# Substitutions in a nanobody against a divalent cation tolerance protein

The target was the divalent cation tolerance protein from Polynucleobacter.

Target sequence: MQYEPIIVQFSAPSTEVAESIGTHLLHEKMIACVHISSPVKSIYHWEGEVEQSTECIVQAKTFSIFWAPIEAKILELHPYSVPEILALPIRDISHYYYVWMIQEIIEKGNN

Starting nanobody, numbered sequentially along the chain: QVQLQESGGGLVQAGGSLRLSCAASGNSISDLVMGWYRQAPGKEREFVAAITSDGTTVYADSVKGRFTISRDNAKNTVYLQMNSLKPEDTAVYYCASISYDYWGQGTQVTVSS

Structure prediction before any mutation:
């Protein structure tokens, strides 16, 4: 089976929420790593108005086969009723980084 | 090392039900994200359902409301209850550990119209 690498990207209202969700996904071996941004300004349409808030961007590196359980877990843990959750395809990836990802969450380690 | 064995497949009429079982041996699967996949002839294997170690479930849109995944960690077993079966559900069904990539050999489900 071919393992297609992706980035799961979501936003969180605070670094505490971002870290809580990210570490949960890591502990379940559904992602290989997670990057959490410093706070950013989000500006968006909401119920007929333009709203803004402060959020963190979270990016987790994983494979497409994990998308469904990752999305389900984020929806369960996320404080928003409609959180932003995206799968971003990785068209090209450096060879040894791909191998590292495989070893961390696909293979049963070397013994 | 984990070995997975599916059972419970067979021939059933449309509208009927089947319960698939996935028995694991070797090591415990209680800490693993487990799932069901299916593959129809000439098609790519597709996701059906998954259950996390702490019980969060997720389903493909095509089976939501009709299929239920569950686990019994005391029996080291995962189940797929399939209700309201349709001919398009015909496939070989595979049990898998999504992390660590353990797969069973599959069980055939055939739904006749």
């Amino acid at each position: 089976m071919q393992y297609e690498p992706i980035i799961v990207q979501f936003s969180a209202p605070s670094t505490e929420v971002a870290e809580s969700i990210g570490t949960h996904l890591l502990h379940e071996k559904m992602i290989a790593c997670v990057h959490i941004s410093s706070p950013v300004k989000s500006i968006y349409h909401w119920e007929g108005e333009v709203e803004q808030s402060t959020e963190c961007i979270v990016q987790a590196k994983t494979f497409s086969i994990f998308w469904a359980p990752i999305e389900a877990k984020i929806l369960e843990l996320h404080p928003y009723s409609v959180p932003e959750i995206l799968a971003l395809p990785i068209r090209d990836i450096s060879h040894y980084y791909y191998v590292w990802m495989i070893q961390e969450i696909i293979e049963k380690g070397n013994n | 090392q984990v070995q997975l064995q599916e059972s419970g497949g067979g021939l059933v009429q449309a509208g009927g039900s089947l319960r698939l079982s996935c028995a694991a041996s070797g090591n415990s699967i209680s800490d693993l994200v487990m799932g069901w996949y299916r593959q129809a002839p000439g098609k790519e294997r597709e996701f059906v359902a998954a259950i996390t170690s702490d019980g969060t479930t997720v389903y493909a849109d095509s089976v939501k409301g009709r299929f239920t995944i569950s686990r019994d960690n005391a029996k080291n077993t995962v189940y797929l209850q399939m209700n309201s079966l349709k001919p398009e559900d015909t496939a070989v069904y595979y049990c898998a550990s999504i992390s660590y990539d353990y797969w069973g050999q599959g069980t055939q489900v055939t739904v006749s119209s």

All structures and effects on binding described here were computed, not measured.

Trial 1. Changing V to Y at position 58 and Y to E at position 100 made the nanobody far less likely to bind, by the model. Its V58, in CDR2, had rested on the target's helical A68, P69 and A72. Its Y100, in CDR3, had touched target K29 and K108 and made main-chain hydrogen bonds with I105 and I106. The variant had no reliable pose, so neither the added bulk nor the new charge could be singled out.

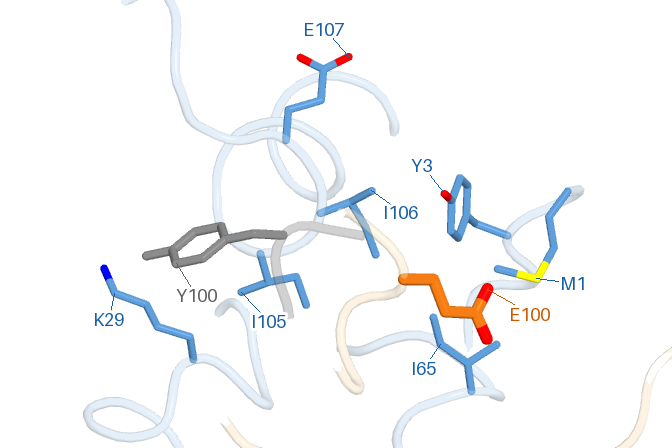
Y to E at position 100, overlaid on the earlier pose near target K29, I105 and I106, with the old side chain gray, the new one orange and target residues blue. These views use one predicted model apiece and draw its polar contacts as dashes; the text counts only contacts that most of the models share.

Trial 2. Predicted affinity fell sharply with T to W at position 56, S to W at position 99 and Y to L at position 100. The binder's T56 had hydrogen-bonded to target K73 and E76, while its S99 lay against target F66. Tryptophan may have been too large for either site, though the model settled on no pose that could show this.

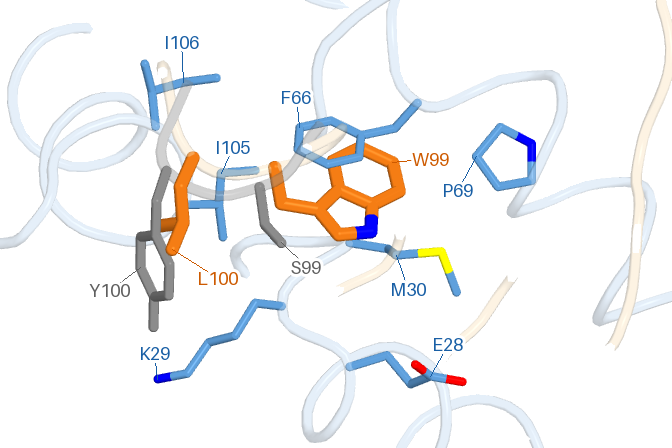
S to W at position 99 and Y to L at position 100, overlaid on the earlier pose near target K29, F66 and I106.

Trial 3. D to G at position 54 and S to G at position 99 gave a much poorer predicted binder. Glycine removed the side chains that had formed a salt bridge with target K73 and touched target F66, respectively. Those losses, or looser loops, might explain why no dependable complex emerged.

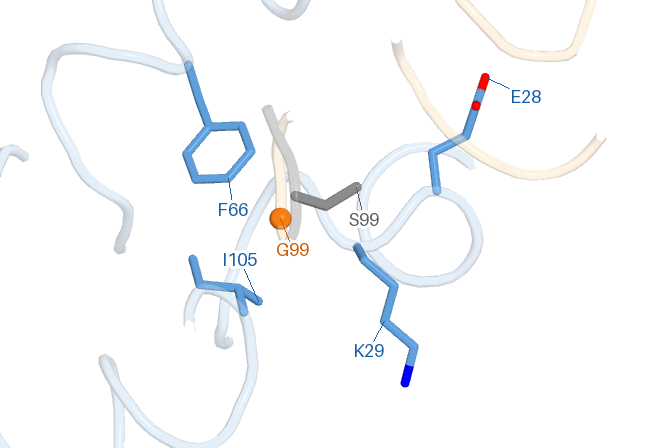
S to G at position 99, overlaid on the earlier pose near target K29, F66 and I105.

Trial 4. With A to L at position 50, T to I at position 57 and D to L at position 101, the nanobody was predicted to bind far more weakly. Its A50 and T57 had made little contact, whereas its D101 had hydrogen-bonded to target Y3 and leaned on I106. All three replacements were larger or more hydrophobic, but the uncertain pose left the cause open.

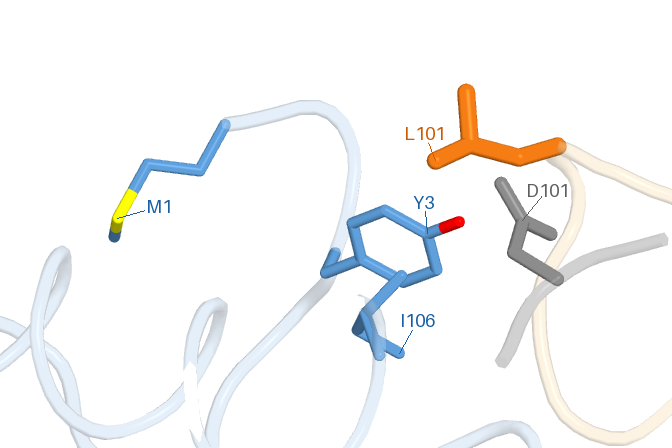
D to L at position 101, with target M1, Y3 and I106.

Trial 5. The combination of V to Y at position 58, Y to L at position 100 and Y to W at position 102 had much lower predicted affinity and could not be placed reliably. The binder's Y102 had lain against target K108. As in trial 1, a ring at binder position 58 might have crowded the helix around target A68, but it was never tested alone.

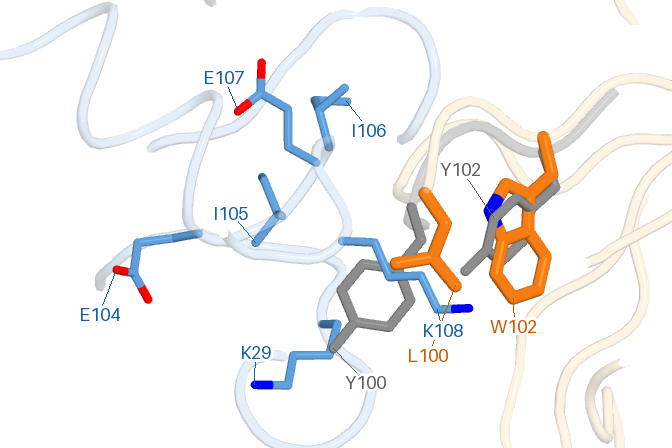
Y to L at position 100 and Y to W at position 102, overlaid on the earlier pose near target I106, E107 and K108.

Trial 6. Substituting S to W at position 53, T to I at position 56 and Y to N at position 102 left the design far less likely to bind, by the model. The binder's S53 and T56 had hydrogen-bonded to a charged patch of target E28, K73 and E76. No clear pose remained, plausibly because hydrophobic side chains could not replace their hydroxyls. The starting nanobody was still the best design so far.

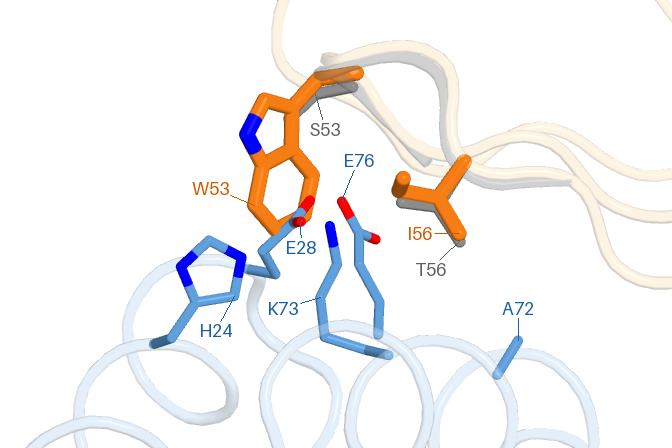
S to W at position 53 and T to I at position 56, overlaid on the earlier pose near target E28, K73 and E76.

Trial 7. A single substitution, I to L at position 98, increased predicted affinity. This CDR3 side chain moved from target I65 and F66 to F66 and P69. Elsewhere, binder T52 traded target K73 for M30, and binder Y100 and D101 lost their packing on K29 and I106, respectively. Leucine branches farther from the backbone than isoleucine, which may have suited this hydrophobic surface better. The variant became the best design so far.

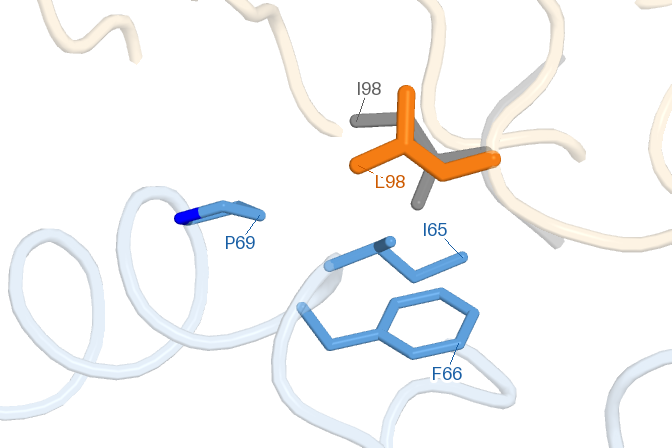
I to L at position 98, with target I65, F66 and P69.

Trial 8. S to K at position 53, L to W at position 98 and S to L at position 99 together produced a far poorer predicted binder, with no trustworthy pose. Lysine could in principle have paired with target E28, but it replaced a serine already bonded there. The larger CDR3 residues may also have been hard to fit beside target F66.

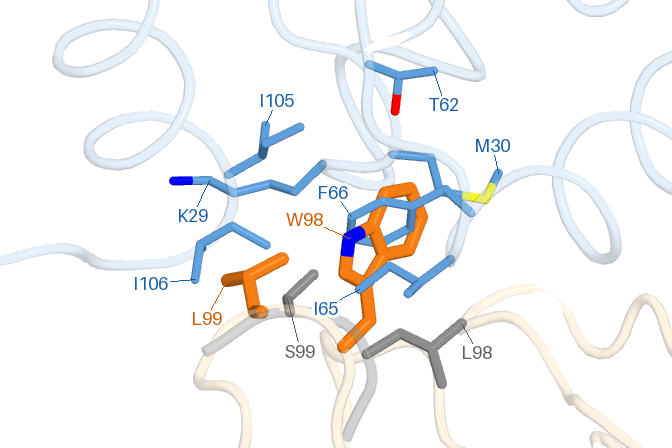
L to W at position 98 and S to L at position 99, overlaid on the earlier pose near target K29, I65 and F66.

Trial 9. Predicted affinity dropped steeply after L to T at position 98, S to I at position 99 and D to P at position 101. Threonine offered less hydrophobic surface to target F66 and P69, and proline removed the carboxylate near target Y3 while restricting the backbone. Either could have mattered, but the modelled complex was too uncertain to tell.

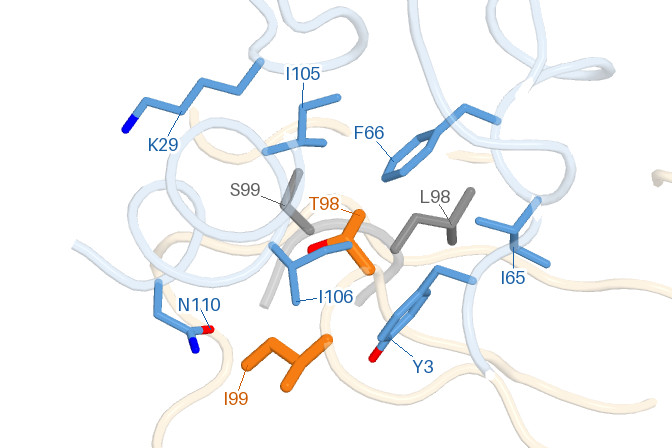
L to T at position 98 and S to I at position 99, with target K29, I65 and F66.

Trial 10. A variant carrying T to S at position 56, L to A at position 98 and S to Y at position 99 was predicted to bind much more weakly. Alanine removed most of the side chain covering target F66 and P69, and tyrosine replaced a serine that had only grazed the target. With no firm pose, lost packing and crowding both remained possible causes.

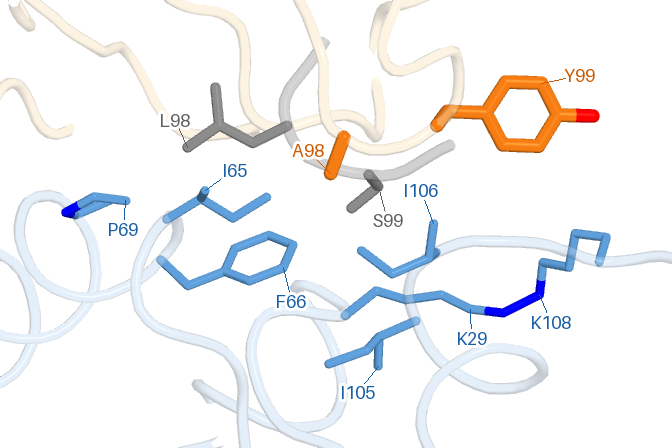
L to A at position 98 and S to Y at position 99, overlaid on the earlier pose near target F66, P69 and I105.

Trial 11. D to E at position 54 left predicted affinity essentially unchanged. The longer side chain kept the salt bridge to target K73 and reached H24 with a hydrogen bond. The residue also packed against target E28 and bonded to it through the backbone, and binder T52 gained a hydrogen bond to E28. The like charge of E28 stayed close, perhaps offsetting these gains. The substitution was not carried forward.

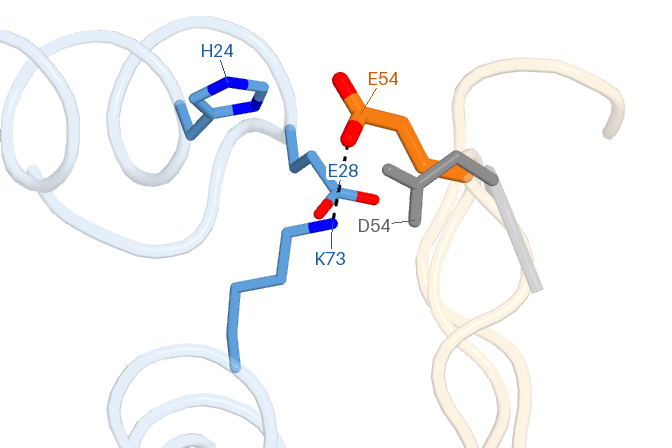
D to E at position 54, with target H24, E28 and K73.

Trial 12. Predicted affinity was higher with V to S at position 58 and D to G at position 101. The serine touched only target A68, giving up P69 and A72, and the glycine merely brushed Y3. Meanwhile, binder A50 met target P69 and framework W103 met target M1, although binder Y100 lost packing on I106 and E107. Smaller side chains may have let the nanobody sit closer, but neither substitution could be credited alone. Both were kept.

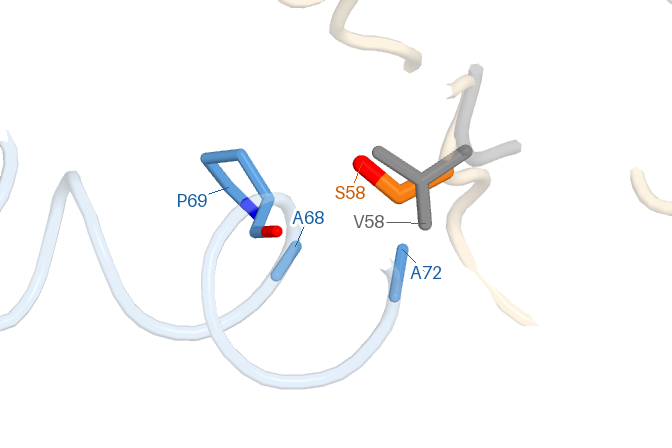
V to S at position 58, with target A68, P69 and A72.

Trial 13. T to S at position 56 and S to T at position 99 made the nanobody much less likely to bind, by the model, and left its pose unresolved. Serine kept the hydroxyl at position 56 but lacked the methyl group, which may have helped threonine sit against target A72 and K73. The opposite swap added a methyl near target K29 and F66. Their effects could not be separated here.

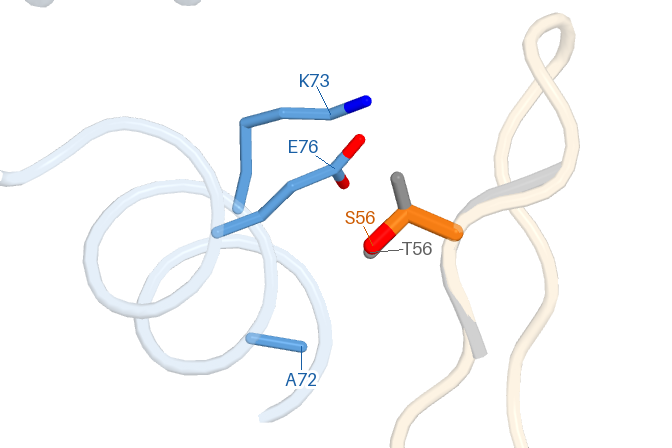
T to S at position 56, overlaid on the earlier pose near target A72, K73 and E76.

Trial 14. With D to T at position 31, L to Q at position 32 and Y to G at position 100, the nanobody was predicted to bind more tightly. The two CDR1 positions, previously without steady contact, now skimmed target E107. Binder Y100 had engaged target I106 and K108 to N110, whereas glycine only lightly touched Y3, I106 and E107. These contacts did not explain the gain, though a more flexible CDR3 or less negative charge near E107 might have helped. This became the best design so far.

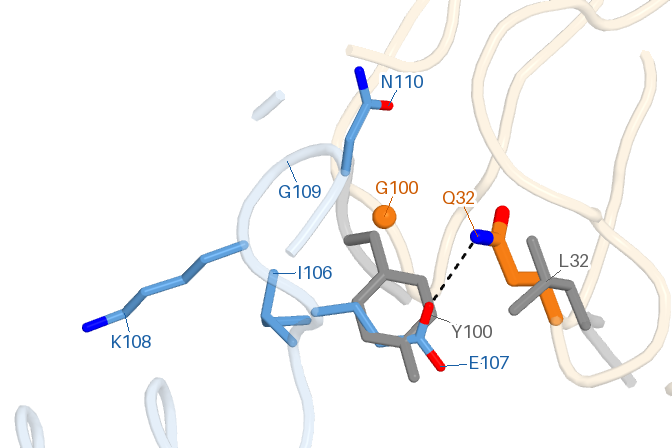
L to Q at position 32 and Y to G at position 100, with target I106 through N110.

Trial 15. Three reversions, S to V at position 58, L to I at position 98 and G to Y at position 100, greatly decreased predicted affinity. The binder's L98 had been packing on target I65 and F66, with a backbone hydrogen bond to Y3. No convincing pose survived, although the starting nanobody had carried all three restored residues. Their fit apparently depended on the surrounding sequence.

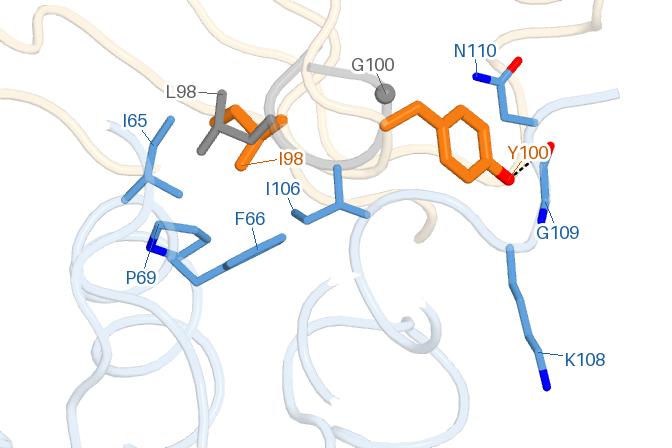
L to I at position 98 and G to Y at position 100, with target I65, F66 and I106.

Trial 16. Q to Y at position 32 and L to I at position 98 yielded a far poorer predicted binder. The tyrosine grazed target G109 instead of E107. The isoleucine still lay against target I65 and F66 but lacked the backbone hydrogen bond to Y3. This agreed with the preference for leucine in trial 7, although the tyrosine may have shared responsibility.

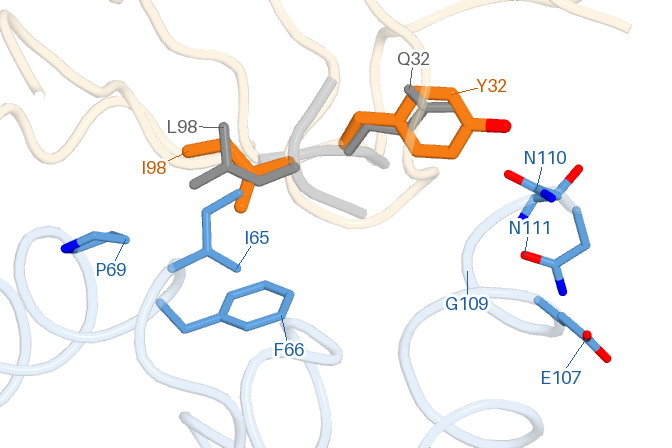
Q to Y at position 32 and L to I at position 98, with target I65, F66, E107 and G109.

Trial 17. Predicted affinity increased with M to F at position 34, D to E at position 54 and S to T at position 99, and all three were kept. The binder's T99 retained the main-chain hydrogen bond to target E107 and added packing on K29 and F66. Its E54 kept the salt bridge to target K73 and, in place of a bond to H24, gained packing and a backbone bond with E28. Binder T52 gained contacts with target E28 and P69, and S58 bonded to the backbone of A68. Binder F34 had no steady target contact. Since E54 had been neutral alone and T99 had featured in trial 13's decline, the gain probably depended on context or on F34.

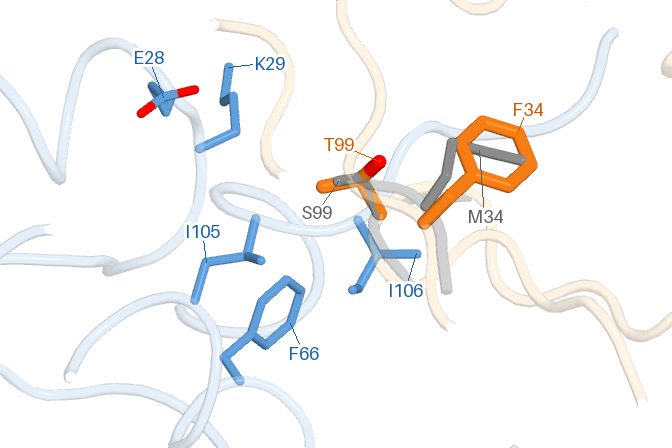
M to F at position 34 and S to T at position 99, with target K29, F66 and I106.

The design from trial 17 was the best overall, with a confidently modelled interface and far higher predicted affinity than the start.

Final nanobody: QVQLQESGGGLVQAGGSLRLSCAASGNSISTQVFGWYRQAPGKEREFVAAITSEGTTSYADSVKGRFTISRDNAKNTVYLQMNSLKPEDTAVYYCASLTGGYWGQGTQVTVSS

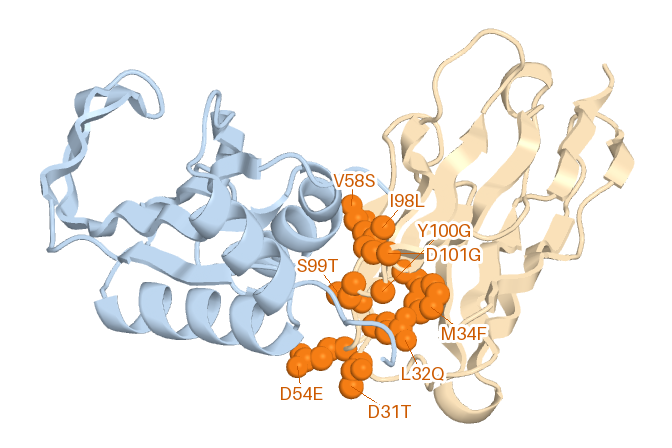
The whole final complex, with the target pale blue, the binder pale orange and side chains that differ from the start as orange spheres.

The predictions favored a binder that covered the target's hydrophobic M30, I65, F66, A68 and P69 with modestly sized side chains. Leucine at binder position 98 had the clearest support, as the only substitution to raise predicted affinity alone. Binder V33, F47 and A50 completed this surface, and W103 met target M1. The charged patch of target E28, K73 and E76 was matched by hydroxyls at binder positions 52, 53 and 56 and an acidic residue at 54.

In combination, the model also favored serine at binder position 58, threonine at 99 and glycines at 100 and 101, with the CDR3 backbone bonding to target Y3 and E107. It disfavored every variant that replaced binder S53 or T56, put tyrosine at 58 or a large residue at 99, or moved away from L98. Those changes always came with others, so they are best avoided as suspects rather than as established causes.